The target is the mRNA interferase RelE/StbE from Fodinibius, possibly a single domain of it.

Target sequence: MPRSYNVVFSKRARRDIKKMDPDAQAQIIEAAEALAENPRPQSSKPMRGEYKGFWRERTGNYRIIYEIQDQKLVVFVIRAGHRKDIYT

Starting nanobody, numbered sequentially like the target rather than by an antibody scheme: QVQLVESVGGLVQPGDSLRLSCAASGPTFSIKNYAWFRQVPGKEREFVSHIYWNGITEYADSVEGRFTISRDSAKRTVYLQMNTLAPEDTAAYYCAASVRTALLFDEPKDYDSWGQGTLVTVSS

Backbone model:
Amino acid sequence: MPRSYNVVFSKRARRDIKKMDPDAQAQIIEAAEALAENPRPQSSKPMRGEYKGFWRERTGNYRIIYEIQDQKLVVFVIRAGHRKDIYT
Amino acid sequence: QVQLVESVGGLVQPGDSLRLSCAASGPTFSIKNYAWFRQVPGKEREFVSHIYWNGITEYADSVEGRFTISRDSAKRTVYLQMNTLAPEDTAAYYCAASVRTALLFDEPKDYDSWGQGTLVTVSS
């Protein structure tokens, strides 16, 4: 059986991504796909404060906020967007 | 490469049920996700349902509670059980597949393979 994680986008994360231009969408989706194979890459860091329990992946000027559900093998993405916008 | 073939649809009455199947052939072990879309002439394809390779499902609001997507990996087949059919469900139904796990499941552009479509007509 494959050991890759499923990547599931929350309703909010889908709205975040759909508002972006096509190149930004592709870059975010590609980075999220990589998380399916390795949910804890060196480019990602655990978050604090309001987002405690979540992780933040970076890809260029974009950020992906997600939860790692190891028991279900799910990467649950709750937000994605430009670094300037994602925390507001 | 991957070929998808939907079962024959049909003409049914309101309130009826119908089960569609979609048989996959070719390098099907690479497929991560399946979906069903539908299209009414003159409109864009509409998302119906999605299934991840671990069995998690998603549904359009208009069909949730009435339609059920499932898959049988041994038979390389995905199904759509459609219950409580109404005239607004009349459409060509398309099976779709993707080899990627990270996609916006309700976007047709994210699917790599498509069936030819099968017509379901619910009489008014």
């Amino acid at each position: 059986m494959p050991r890759s994680y499923n990547v599931v986008f929350s309703k909010r994360a889908r709205r975040d991504i759909k508002k972006m231009d096509p190149d930004a969408q592709a870059q975010i989706i590609e980075a999220a796909e990589a998380l399916a194979e390795n949910p804890r890459p060196q480019s990602s860091k655990p978050m604090r404060g309001e987002y405690k329990g979540f992780w933040r992946e970076r890809t260029g000027n974009y950020r992906i906020i997600y939860e790692i559900q190891d028991q279900k093998l799910v990467v649950f993405v709750i937000r994605a967007g430009h670094r300037k916008d994602i925390y507001t | 490469q991957v070929q998808l073939v939907e079962s024959v649809g049909g003409l049914v009455q309101p309130g009826d049920s119908l089960r569609l199947s979609c048989a996959a052939s070719g390098p099907t072990f690479s497929i991560k996700n399946y979906a069903w879309f539908r299209q009414v002439p003159g409109k864009e394809r509409e998302f119906v349902s999605h299934i991840y390779w671990n069995g998690i499902t998603e549904y359009a609001d208009s069909v949730e509670g009435r339609f059920t997507i499932s898959r049988d990996s041994a038979k390389r087949t995905v199904y759509l059980q459609m219950n409580t059919l109404a005239p607004e469900d009349t459409a060509a139904y398309y099976c779709a597949a993707s080899v990627r796990t990270a996609l916006l499941f309700d976007e047709p552009k994210d699917y790599d393979s498509w069936g030819q479509g099968t017509l379901v007509t619910v009489s008014s």

All structures and binding effects here come from computer prediction, not laboratory measurement.

## Step 1: Ala102 and Leu104

How does A102W+L104T affect the thermodynamic favourability of binding?

Prediction: It drops sharply, and the binder finds no reliable placement. In the starting template's CDR3, Ala102 nestles among target Val7, Phe9, Ala32 and Glu33, while Leu104 lies against target Phe9, Arg14, Ile17, Lys18 and Ile29. Tryptophan may overfill the first site, and threonine may cover the second poorly. Either could be responsible.

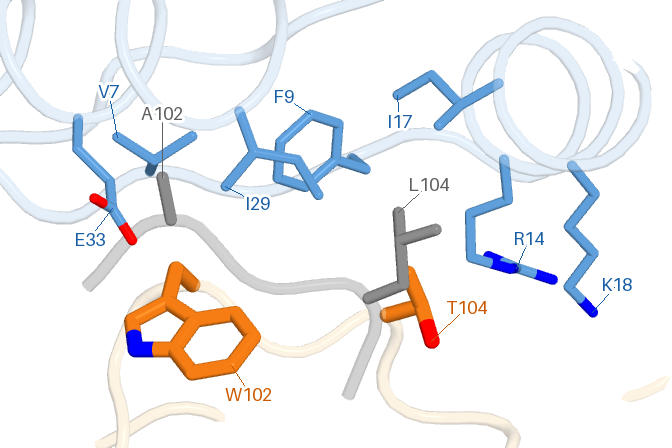
A102W+L104T near target Phe9, Ile17 and Glu33, with old side chains gray, new ones orange and target residues blue. Each close-up shows one of several predicted models, with close polar atoms joined by dashes; the description keeps to bonds found in a majority of the models.

## Step 2: Arg100 and Ala102

Can you tell me whether R100V+A102Y loses or gains affinity relative to the template?

Prediction: It loses a great deal, again without a dependable docked structure. Binder Arg100 only grazes target Ile29 and Glu33, so suspicion falls on the large ring replacing the closely surrounded Ala102, though the edits are not separated.

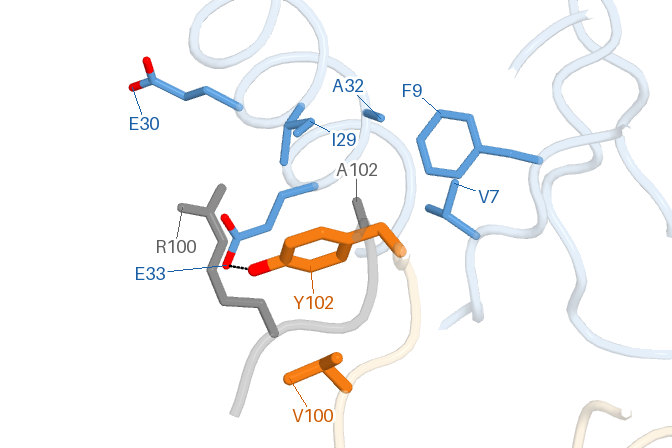
R100V+A102Y beside target Phe9, Ala32 and Glu33.

## Step 3: Tyr52 and Thr101

What does Y52N+T101S do to the binder's affinity?

Prediction: Nothing meaningful. In CDR2, Tyr52 rests on target Val8, whereas asparagine just brushes target Asn6. In CDR3, serine keeps threonine's backbone hydrogen bond to target Glu33 but trades the side-chain bond for one to the backbone of target Tyr5. The changes may be minor or may cancel, and the template stays.

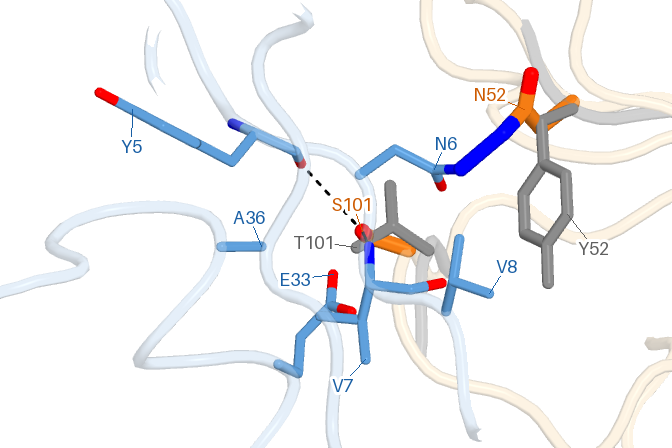
Y52N+T101S with target Tyr5, Asn6, Val8 and Glu33.

## Step 4: Trp53 and Leu103

If you tried W53S+L103V, what would you anticipate for binding?

Prediction: A large improvement, and both edits enter the template. CDR2's Trp53 leans on Asn6 in a target strand; serine hydrogen-bonds to it instead. Binder residue 103 hardly reaches target Phe9 either way. Elsewhere, binder Arg100 settles against target Glu33, and binder Thr101 exchanges its side-chain bond to Glu33 for one to the target's Val7 backbone. A small polar partner plausibly suits Asn6, but valine may contribute too.

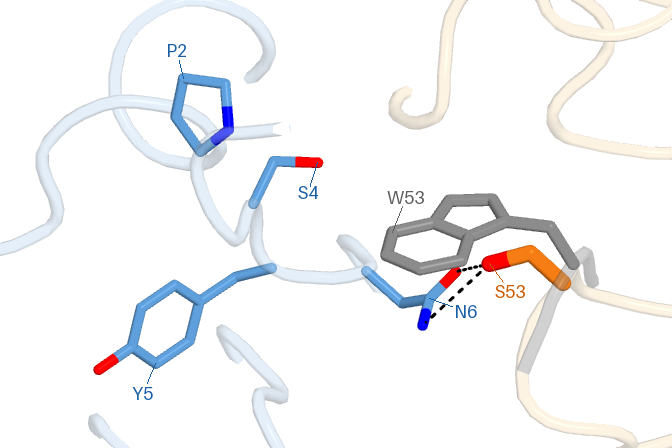
W53S beside target Ser4, Tyr5 and Asn6.

## Step 5: Pro108

Does P108A make binding more or less favourable?

Prediction: It is essentially unaffected. Neither proline nor alanine at this CDR3 position holds a lasting contact with the target, and the loop apparently manages without proline's rigidity. The template keeps Pro108.

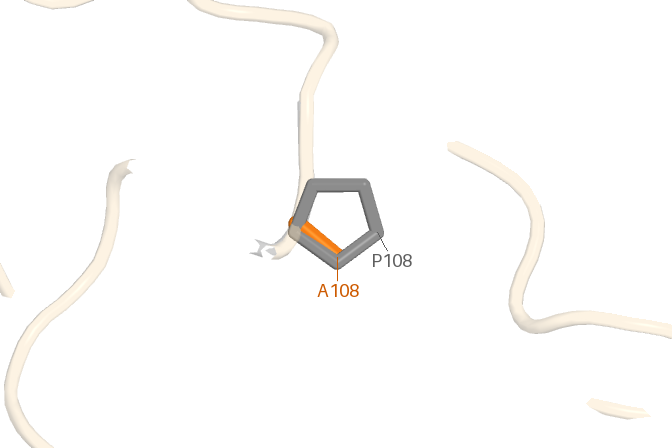
P108A, with no target residue close enough to draw.

## Step 6: Asp110

Would you say the D110H variant loses or gains affinity?

Prediction: It gains, and becomes the template. Asp110 in CDR3 has no stable partner on the target, but histidine reaches Ile29 on a target helix. A largely uncharged ring is a better neighbour for isoleucine than a carboxylate, which probably explains the gain.

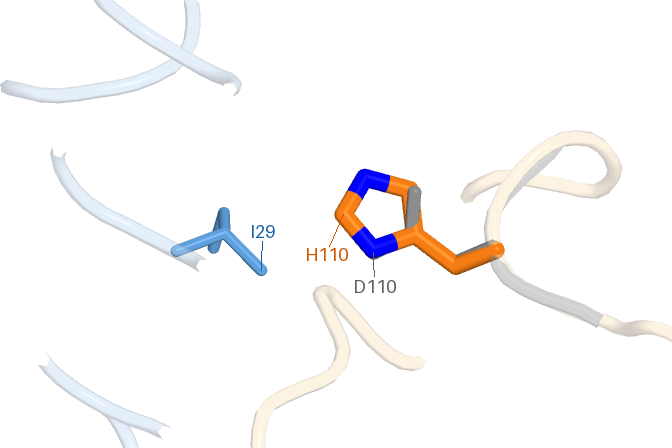
D110H next to target Ile29.

## Step 7: Ser53 and Lys109

What does S53K+K109L do to affinity?

Prediction: It lowers it, so the template stands. Lysine at binder position 53 only skims target Asn6, giving up serine's hydrogen bond. Leucine at 109 loses a faint contact with target Gln25, and binder Glu107 leaves target Lys18. The missing hydrogen bond is a plausible cause, though it is not isolated.

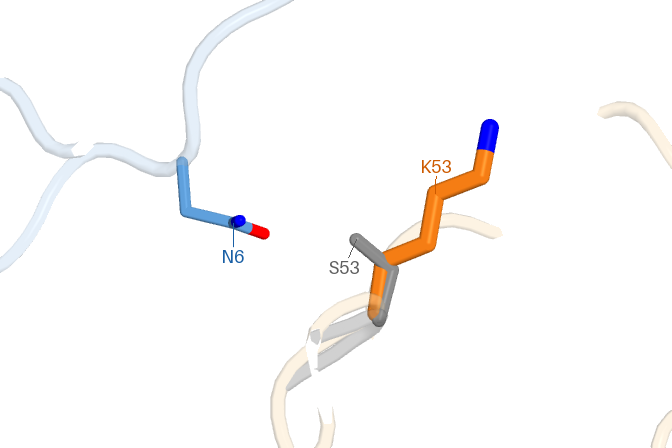
S53K beside target Asn6.

## Step 8: Thr101

What outcome would you expect from T101H?

Prediction: An improvement, carried into the template. Histidine gives up threonine's bond to the target's Val7 backbone but retains the backbone bond to Glu33. Its ring lies against target Ser4, Glu33 and Ala36 and hydrogen-bonds to the first two. A side chain that offers both surface and polar atoms seems well matched to this partly polar patch.

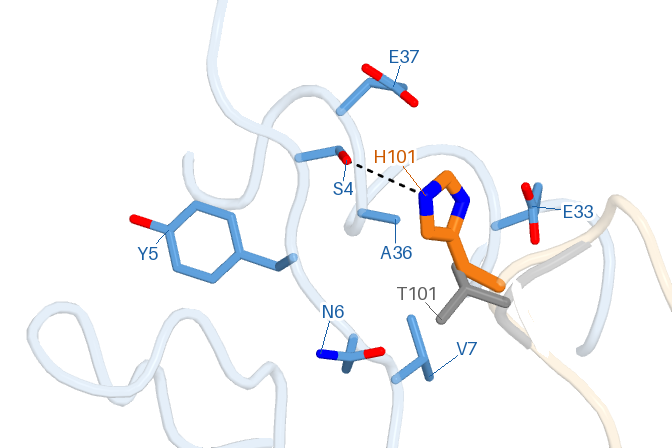
T101H among target Ser4, Val7, Glu33 and Ala36.

## Step 9: Arg100 and Ala102

How is the favourability of binding affected by R100Y+A102P?

Prediction: It falls steeply, with no trustworthy binding geometry. Binder Arg100 now rests on target Glu33, and tyrosine removes its complementary charge. Proline lacks the amide hydrogen that Ala102's backbone may use to bond to Glu33, and it constrains the loop. Either edit could do the damage.

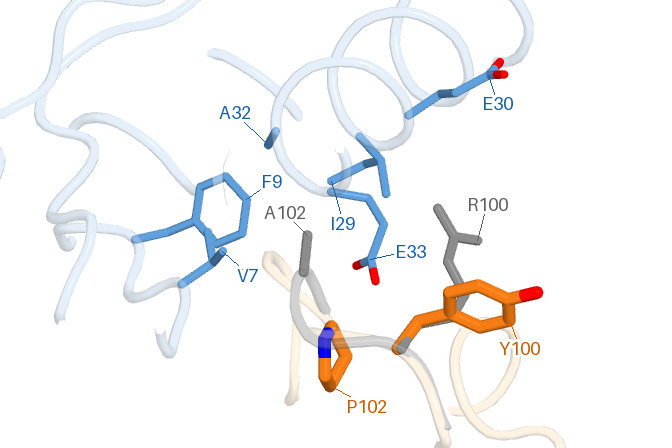
R100Y+A102P laid onto the earlier design's pose, near target Val7, Phe9 and Glu33.

## Step 10: Phe105

Does F105L lose or gain affinity against the template?

Prediction: Neither, and Phe105 stays. Leucine lies against Arg14 on a target helix just as phenylalanine does, suggesting that this CDR3 contact needs no aromatic ring. Meanwhile binder Asp61 gains a salt bridge to target Lys11, and binder His101 loses its bond to target Ser4.

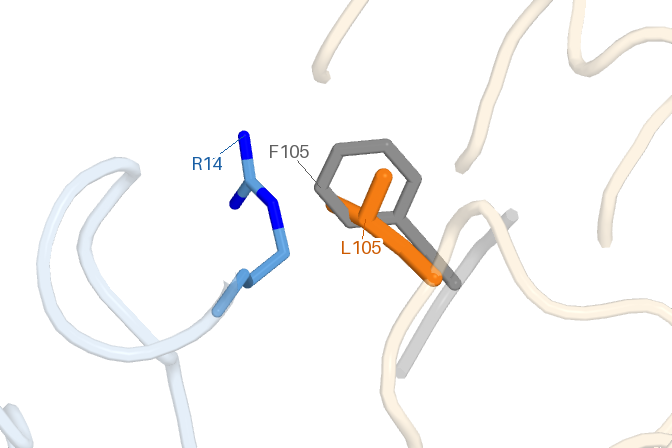
F105L against target Arg14.

## Step 11: Ser98

What does S98A do to the binder's hold on the target?

Prediction: Affinity holds steady, and the edit is not kept. Neither residue at this CDR3 position engages the target consistently. Binder His101 picks up contact with target Val7 and again releases target Ser4, so that hydrogen bond looks dispensable.

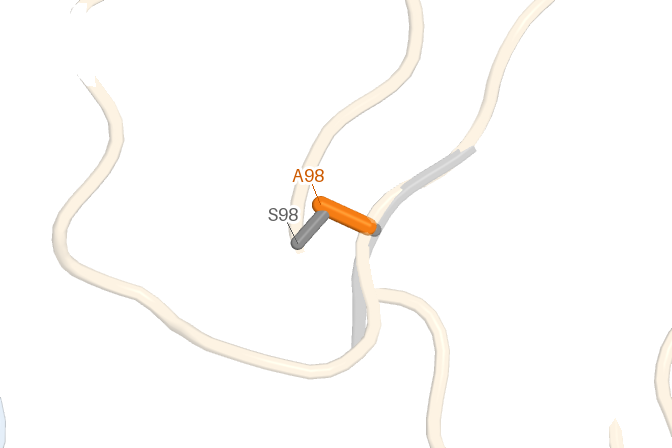
S98A, with no target residue near enough to show.

## Step 12: Ser53 and His110

If you tried S53W+H110D, what would you anticipate?

Prediction: A large decline, leaving the template unchanged. Both edits restore starting residues. Tryptophan scarcely meets target Asn6, and aspartate abandons target Ile29. Binder Leu104 and His101 also lose touch with target Lys18 and the bond to target Ser4, respectively, while binder Lys109 gains a bond to target Gln25. Step 6 implicates position 110; the size of the drop suggests that 53 matters too.

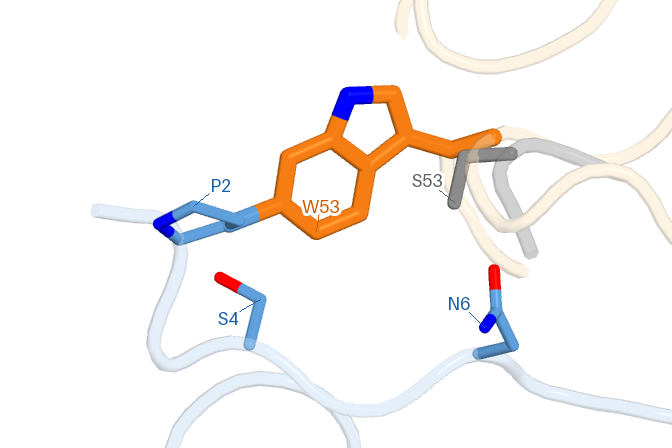
S53W near target Pro2, Ser4 and Asn6.

## Step 13: Phe105 and His110

What happens to the favourability of binding with F105E+H110V?

Prediction: It goes down markedly, so neither edit is kept. Glutamate maintains contact with target Arg14 and adds a salt bridge, but valine fails to reach target Ile29, and binder His101 loses its bond to target Ser4. Hydrophobicity alone seems insufficient at 110. The salt bridge may also not repay the cost of stripping water from its charges.

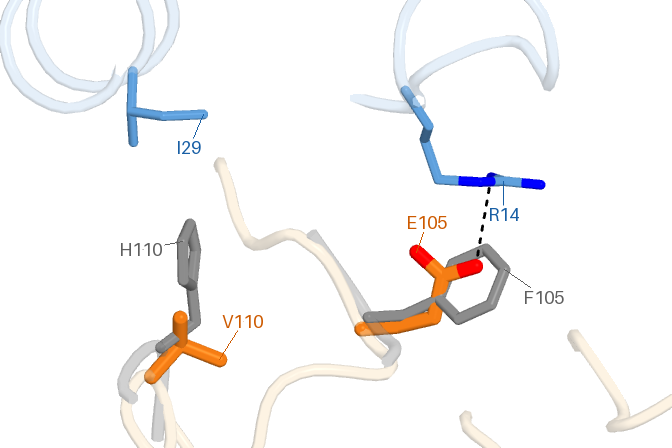
F105E+H110V with target Arg14 and Ile29.

## Step 14: Glu107

Can you tell me whether E107I loses or gains affinity?

Prediction: Neither gain nor loss, and the template keeps Glu107. Isoleucine rests against target Lys18 as glutamate does, and binder His101 adds contact with target Val7. Glu107's salt bridge to Lys18 in the starting design is already absent from the template, so its charge may count for little.

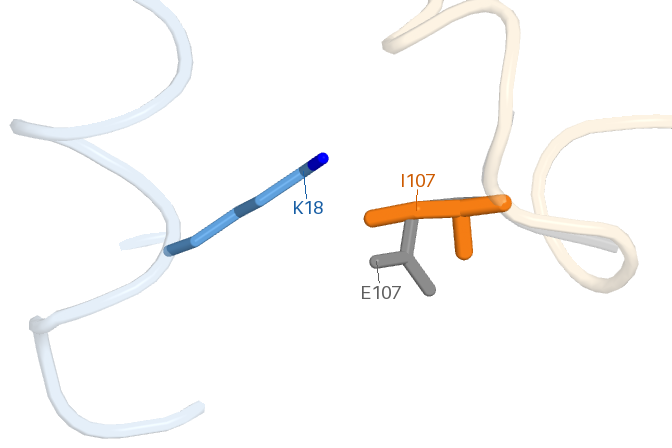
E107I alongside target Lys18.

## Step 15: Tyr52 and His101

What does Y52N+H101E do to affinity?

Prediction: It reduces it, and the template is retained. Asparagine makes only glancing contact with target Asn6 and Val8. Glutamate bonds to target Asn6, touches Val7 and Ala36 and keeps the backbone bond to Glu33, but loses histidine's side-chain contacts with Ser4 and Glu33. Since Y52N was tolerated within step 3's pair, an acid placed near the acidic Glu33 is the likelier cause.

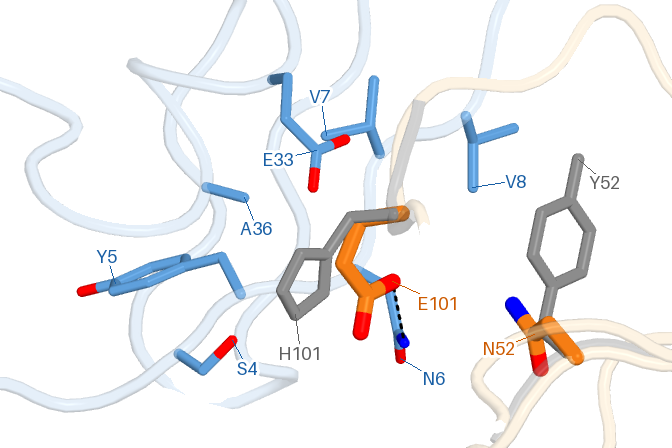
Y52N+H101E near target Asn6, Val8, Glu33 and Ala36.

## Step 16: Leu104 and Phe105

What outcome for binding would you expect from L104F+F105V?

Prediction: A decline, so both edits are dropped. Phenylalanine keeps leucine's target partners Phe9, Ile17, Lys18 and Ile29 and adds Arg14, which valine hardly reaches. Binder Ser53, Asn54 and Glu58 gain polar links to target Asn6, Lys72 and Arg14, respectively. However, binder His110 leaves target Ile29, Glu107 leaves Lys18, and His101 loses its bond to Ser4. The larger ring may displace the loop, or valine may simply be too short.

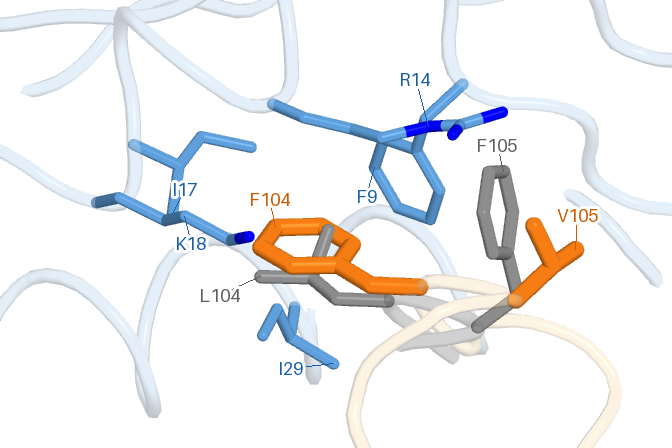
L104F+F105V among target Phe9, Arg14, Ile17, Lys18 and Ile29.

## What this target wants

The best design is the template from step 8, carrying W53S+T101H+L103V+D110H. It has a confidently modelled interface and is predicted to bind far better than the start.

Final sequence: QVQLVESVGGLVQPGDSLRLSCAASGPTFSIKNYAWFRQVPGKEREFVSHIYSNGITEYADSVEGRFTISRDSAKRTVYLQMNTLAPEDTAAYYCAASVRHAVLFDEPKHYDSWGQGTLVTVSS

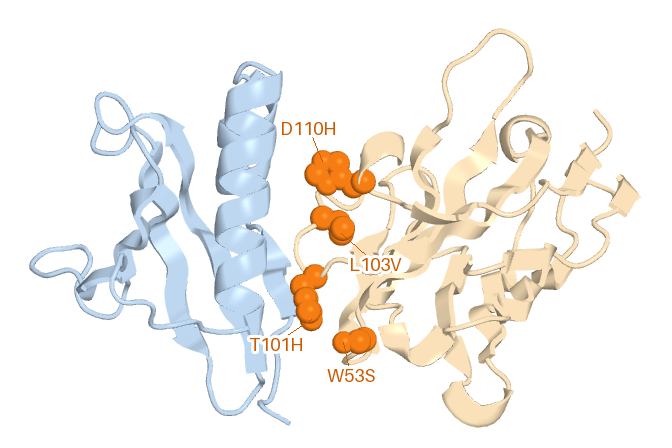
The whole final complex, with the target pale blue, the binder pale orange and side chains that differ from the start as orange spheres.

The predictions favor a CDR3 anchored by small Ala102 against target Val7, Phe9, Ala32 and Glu33, and by aliphatic Leu104 against target Phe9, Ile17, Lys18 and Ile29. Every variant altering either fares worse, although each includes a second edit. The clearest individual gains come from histidine at binder position 101, beside target Glu33 and Ala36, and at 110, reaching target Ile29.

Around that core, the predictions favor small, polar Ser53 facing target Asn6, and phenylalanine or leucine at binder position 105 over target Arg14. Binder Arg100 beside target Glu33 and the salt bridge from binder Asp106 to target Lys18 are retained without being tested alone. Binder positions 98, 107 and 108 tolerate the substitutions tried.

The predictions argue against large rings or proline at binder position 102, long or bulky residues at 53, an acid at 101, and side chains at 110 that fall short of target Ile29. An added salt bridge is no guarantee of better predicted binding when packing is lost elsewhere.